# Designing a minibinder against a cupin protein

The target was a cupin type-2 domain-containing protein from Chloroflexota.

Target sequence: MKVFHLPESVKFDQHRPHAEPLHVDKMGRVLLFGLRPGQTVAEHSAPSSPVYIVVLSGKGIFTGGDGIEHVLGPGAMLVINPDESHAIRALEDALTFVAILHGSPWS

Starting binder sequence: SEEERFRELRRRLKRIRKEFLREVEEKVNLSPEEKEEIEEELMKAYAVFYMTGSEEDKEAFERLIRRYRERFGLR

Predicted complex (target, then binder):
Amino acid sequence: MKVFHLPESVKFDQHRPHAEPLHVDKMGRVLLFGLRPGQTVAEHSAPSSPVYIVVLSGKGIFTGGDGIEHVLGPGAMLVINPDESHAIRALEDALTFVAILHGSPWS
Amino acid sequence: SEEERFRELRRRLKRIRKEFLREVEEKVNLSPEEKEEIEEELMKAYAVFYMTGSEEDKEAFERLIRRYRERFGLR
Repeated sequence: MKVFHLPESVKFDQHRPHAEPLHVDKMGRVLLFGLRPGQTVAEHSAPSSPVYIVVLSGKGIFTGGDGIEHVLGPGAMLVINPDESHAIRALEDALTFVAILHGSPWS
Repeated sequence: SEEERFRELRRRLKRIRKEFLREVEEKVNLSPEEKEEIEEELMKAYAVFYMTGSEEDKEAFERLIRRYRERFGLR
């Protein structure tokens, strides 16, 4: 059993989003993201798994495959479908969220 | 497109990893624990690139493999 205290585990990079791999194996992936205000995760997709996202702090614009922008804050949860294009941008506060995926990153 | 480029980069990094692990298995005498540690480190670095698509994270994965190749005397 691994335990993370997410406020203490969050890291940020001055120039780009930071993704911290908390747990990664052939059964699943858990990554903790820290974005400074204005930072973006560029549009891309995850073809082999849905992406489960739980927003922990701050607010961000989350855009899915339909192009609709969702402004989400702490307590919001979303599911990004496999192969669904998505993008994320932190607003005025630092944005932190956890992302969970099924399976190995190699698949 | 950006999606096609990202897909091609994912394939390339997976190939680099496969070739590296095959060479290690053939040429380097590592314990099962050492092999597992290397695989875990590679998996984490790739998982980061998979989620960000950034050039910096791609390069970090490539540097990790190059450092191992150098340590083990591989090409």

All structures and binding effects described here were computed, and none was measured.

## Helix 2 and the target's Pro105–Trp106 loop

The first candidate combined K14W, M43Q and K44W and was predicted to impair binding severely. Originally, binder Lys14 hydrogen-bonded to the backbone of target Trp106, Met43 lay against target Val24, Asp25, Pro105 and Trp106, and Lys44 touched target Pro21 and Val24. The mutant could not be placed reliably, so its contacts were unknown. The starting sequence remained the working design, to be replaced only by a candidate that outperformed it.

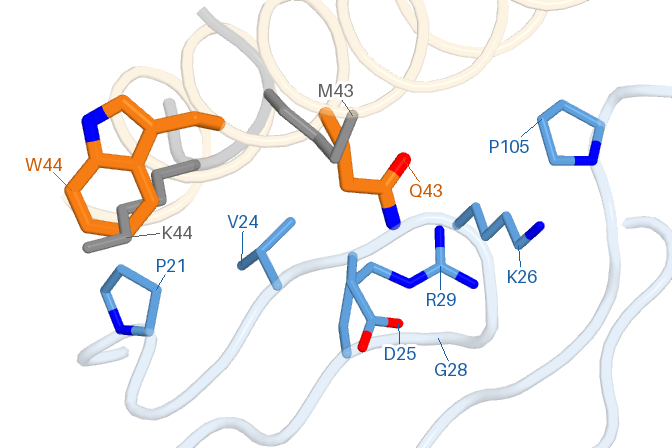
M43Q and K44W near target Pro21, Val24 and Pro105, with old side chains gray, new ones orange and target residues blue. These views use one predicted model apiece and draw its polar contacts as dashes; the discussion ignores those that don't recur across predictions.

F6H, R17V and Y46I together were predicted to impair binding. Binder His6 only grazed target His44, on which phenylalanine had rested, while Val17 and Ile46 kept their predecessors' partners in the target's Pro105–Trp106 loop. The smaller side chains may have covered these rings less fully.

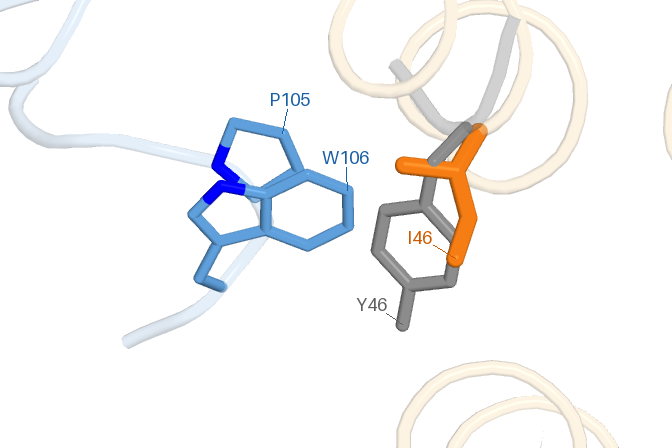
Y46I beside target Pro105 and Trp106.

With R17M, M43L and T52Y, predicted binding was greatly impaired. Binder Leu43 kept target Val24 and Trp106 but lost Asp25 and Pro105. Binder Tyr52, replacing a barely engaged threonine, hydrogen-bonded to the backbone of target Pro17 and Ala19. The binder also shifted, suggesting that the new bonds came at the expense of fit elsewhere.

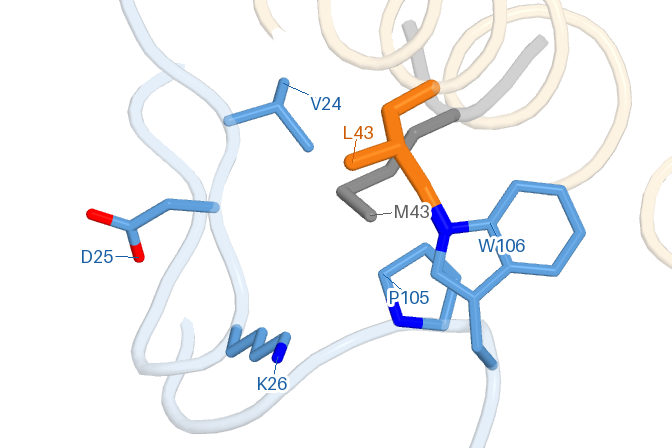
M43L among target Val24, Asp25, Pro105 and Trp106.

E3T, R17E and Y50Q left predicted binding essentially unchanged, and were not kept. Binder Tyr50 had touched target Ala46, Pro47 and Leu101 and hydrogen-bonded to Ser48. Glutamine stayed against target Pro47 and bonded instead to Arg29 and the Pro105 backbone. Polar contacts could apparently stand in for the aromatic ring.

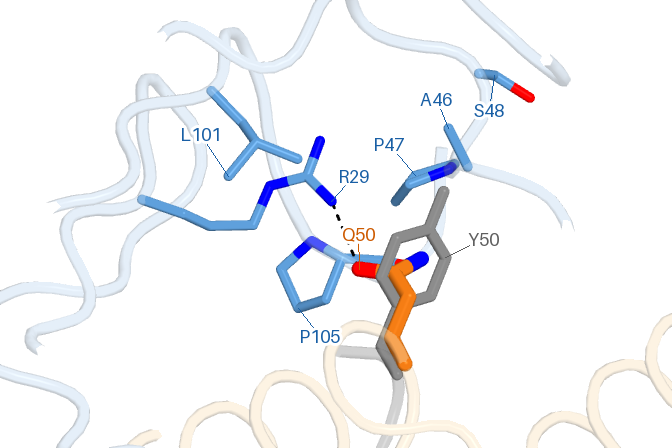
Y50Q with target Arg29, Pro47, Ser48 and Pro105.

The candidate bearing E3Y, M43L and K44G was predicted to impair binding. This time binder Leu43 retained all of methionine's partners, but Tyr3 lost the hydrogen bond to target Ser45, and Gly44 scarcely reached target Pro21 and Val24. Glycine lacks lysine's hydrocarbon stem and tends to destabilize helices, either of which could have contributed.

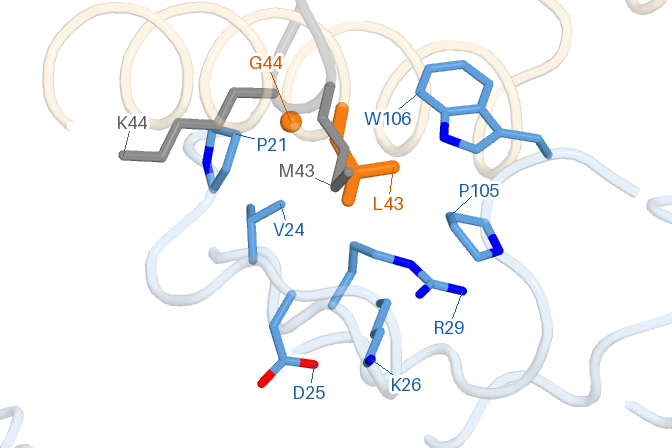
M43L and K44G near target Pro21, Val24, Arg29 and Trp106.

A large impairment of binding was predicted for E2K, K44V and V48L. Binder position 2 made no lasting contact before or after. Val44 still met target Pro21 and Val24, and Leu48 still met target Ala19 and Pro21, so the contacts did not explain the loss.

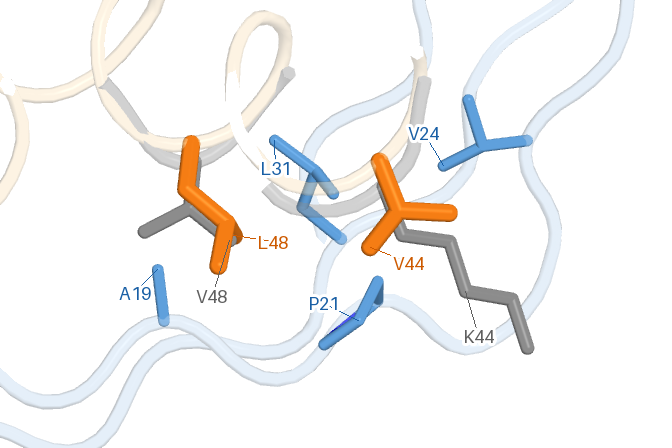
V48L and K44V facing target Ala19, Pro21 and Val24.

M43K, Y46W and S54Y were predicted to impair binding. Binder Trp46 added a hydrogen bond to the backbone of target Pro105, and Tyr54 leaned on target Arg16 and Pro17. Of methionine's partners, however, Lys43 kept only target Trp106. A charged tip probably suited this largely nonpolar site poorly.

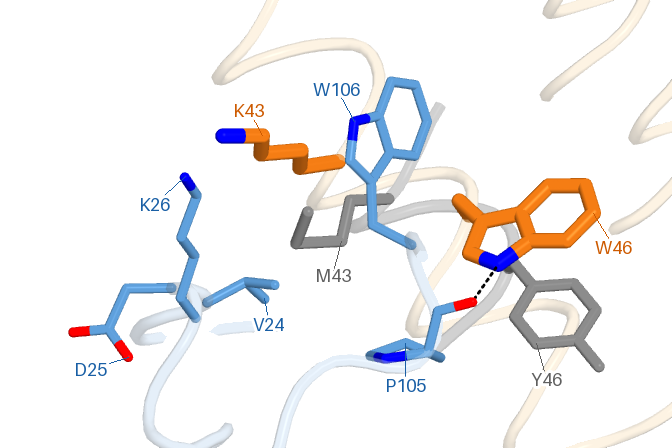
M43K and Y46W with target Val24, Pro105 and Trp106.

## Around target Arg29 and Arg16

E2R, R17Q and Y50E were predicted to improve binding, and this candidate became the working design. Binder Glu50 gave up tyrosine's contacts with target Ala46, Ser48 and Leu101, stayed against Pro47, and formed a salt bridge with Arg29, while its backbone bonded to target His44. Binder Gln17 remained on target Trp106, and Arg2 brushed target Glu43. Charge pairing was a plausible source of the gain, although Y50E was never tested alone.

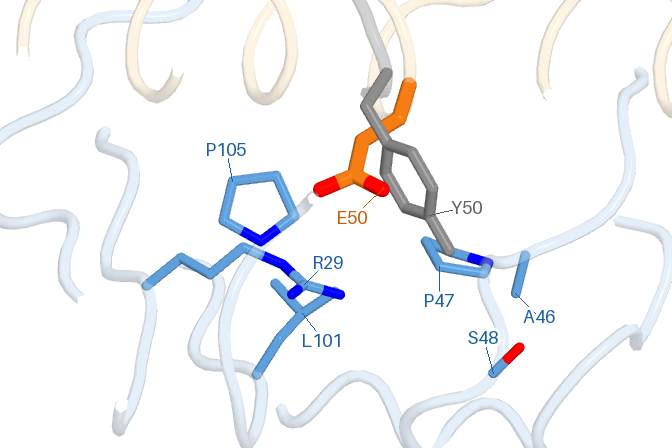
Y50E with target Arg29, Pro47 and Leu101.

Adding E39D, Y46F and S54D improved predicted binding, and all three mutations were carried forward. Binder Ser54 had hardly reached target Arg16, whereas aspartate formed a salt bridge with it. Binder Asp39 preserved a hydrogen bond to target Trp106, and Phe46 still lay against target Pro105 and Trp106. The tyrosine hydroxyl thus seemed dispensable, and the added charge pair may have supplied the benefit.

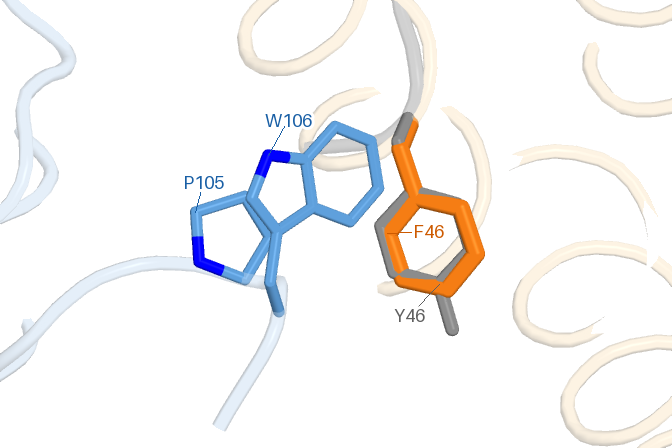
Y46F beside target Pro105 and Trp106.

Against this new working design, F6I, L42F and E56D were predicted to impair binding. Each position kept its partner: binder Ile6 met target His44, Phe42 met target Trp106, and Asp56 retained the salt bridge to target Arg16. The contacts offered no clear cause.

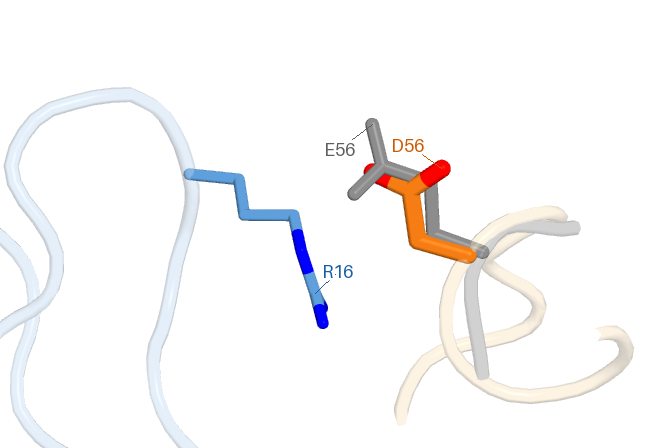
E56D beside target Arg16.

## Helix 1 and the target's Glu43–Ala46 stretch

E3G, R10L and F46N sharply impaired predicted binding. Binder Gly3 lost glutamate's hydrogen bonds to target Ser45 and Ser85, and Leu10 lost arginine's bond to the backbone of target Ala46. Binder Asn46 still touched target Pro105 and Trp106, but its neighbors Asp39 and Leu42 let go of that tryptophan. A small polar amide was probably a poor substitute for the phenyl ring, though the lost bonds could also have mattered.

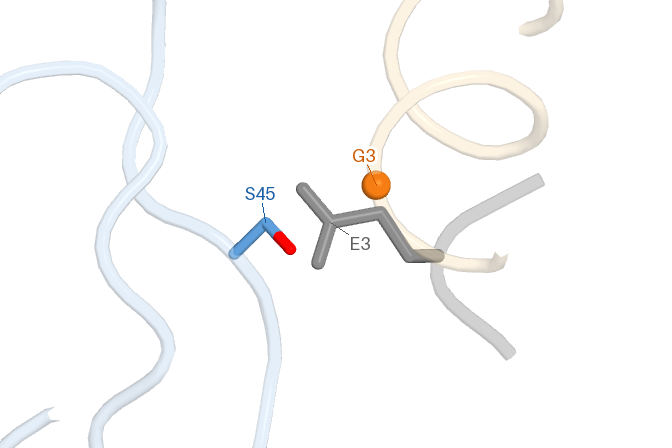
E3G near target Ser45, with the old binder superimposed on the new pose.

Little change in binding was predicted for E3I, Q17H and R71E, and the working design stood. Binder Ile3 traded hydrogen bonds for close contact with target Glu43, His44 and Ser85. His17 stayed on target Trp106, and binder position 71 remained unengaged. The glutamate's bonds therefore appeared replaceable.

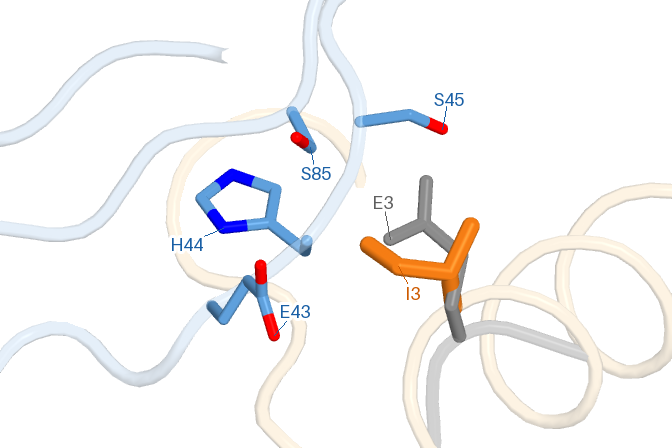
E3I among target Glu43, His44, Ser45 and Ser85.

## The target's strands and flanking loops

Q17R, V48S and E50Q were predicted to impair binding strongly. Binder Ser48 exchanged valine's nonpolar contact with target Ala19 and Pro21 for a hydrogen bond to the Ala19 backbone. Binder Gln50 reduced the salt bridge with target Arg29 to a hydrogen bond. Glutamine had earlier seemed a fair match for tyrosine, so both results were consistent with a preference for negative charge here, although V48S may have shared the blame.

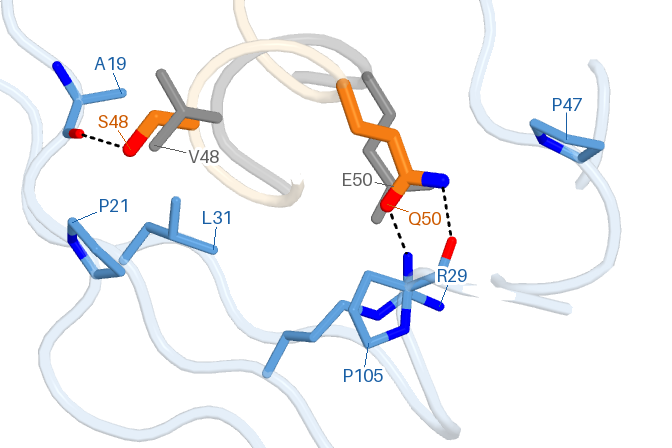
E50Q and V48S with target Ala19, Pro21, Arg29 and Pro105.

For F6Q, A47G and D54E, the prediction was severely impaired binding. Binder Gln6 still touched target His44, but Gly47 largely lost alanine's contact with target Arg29 and Leu31. Binder Glu54 lost the salt bridge to target Arg16 despite keeping its charge, suggesting that side-chain length also mattered.

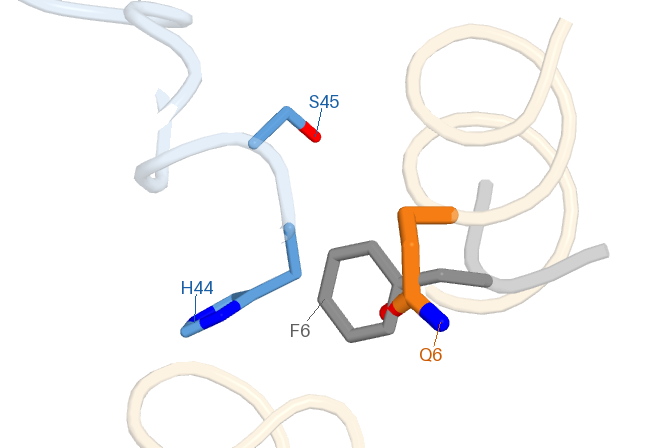
F6Q beside target His44 and Ser45.

The combination of Q17M, M43W and F46I greatly impaired predicted binding. Binder Met17 and Ile46 made no stable contact, Trp43 lost target Asp25, and binder Asp39 and Leu42 parted from target Trp106. Because isoleucine at position 46 had reached this loop in an earlier candidate, the bulky new tryptophan may have helped to disrupt the fit.

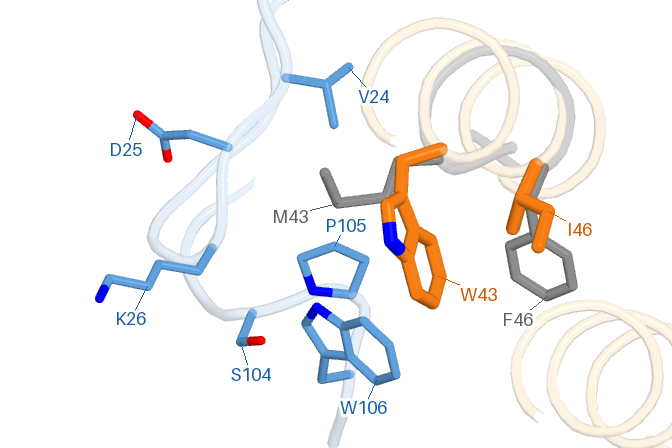
M43W and F46I near target Val24, Asp25, Pro105 and Trp106.

R7Q, V48L and F61M were predicted to impair binding. Binder position 7 stayed marginal, and Met61 barely reached target Trp106, which phenylalanine had contacted. Binder Leu48 added target Glu20 to valine's partners, while Met43 lost target Val24. The longer leucine may have fitted less well, or the missing ring may have been responsible.

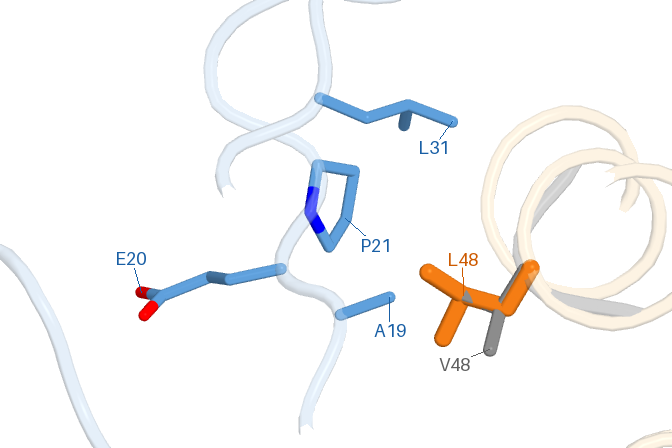
V48L facing target Ala19, Glu20 and Pro21.

Predicted binding was impaired by V48K, D54A and E56Q. Binder Lys48 kept valine's contacts with target Ala19 and Pro21, but Ala54 and Gln56 could not form their predecessors' salt bridges with target Arg16. Removing acids while adding a base probably reduced the attraction to that arginine.

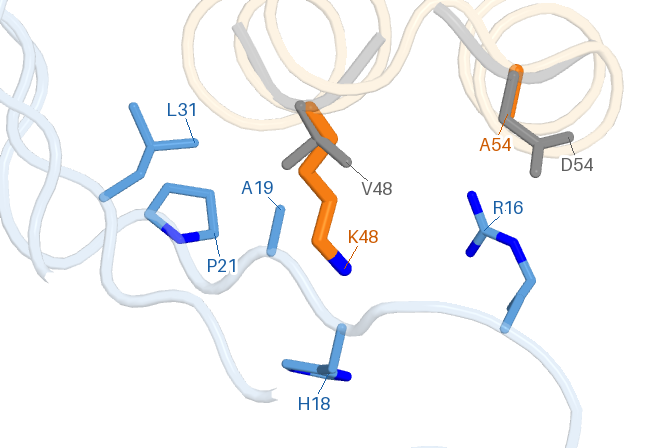
V48K and D54A with target Arg16, Ala19 and Pro21.

## The interface as a whole

The best design carried E2R, R17Q, E39D, Y46F, Y50E and S54D, and was predicted to bind far better than the starting sequence, with a confidently modelled interface.

Final binder sequence: SREERFRELRRRLKRIQKEFLREVEEKVNLSPEEKEEIDEELMKAFAVFEMTGDEEDKEAFERLIRRYRERFGLR

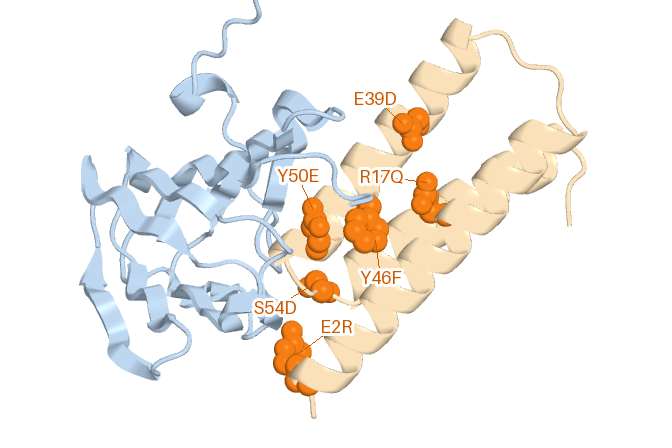
The final complex, with the target pale blue, the binder pale orange and side chains that differ from the start as orange spheres.

Because mutations came in groups, the preferences of individual positions remained inferences. The predictions favored acidic binder residues facing the target's arginines: Glu50 for Arg29, and Asp54, Glu56 and Asp57 for Arg16.

They also favored a closely fitted nonpolar face on binder helix 2. Flexible Met43 spanned target Val24 and the Pro105–Trp106 loop, and aromatic Phe46 lay against that loop. Compact Ala47 and Val48 met the target's strands, and Met51, never varied, reached target Leu31, Phe33 and Leu101. Binder Asp39, Leu42 and Phe61 helped surround target Trp106, while Phe6 rested on target His44. Binder positions 3 and 17 appeared more tolerant.

The predictions disfavored every candidate that replaced binder Phe6, Met43, Lys44 or Val48, put a nonaromatic residue at position 46, introduced glycine into a helix, or neutralized the acids facing the target's arginines.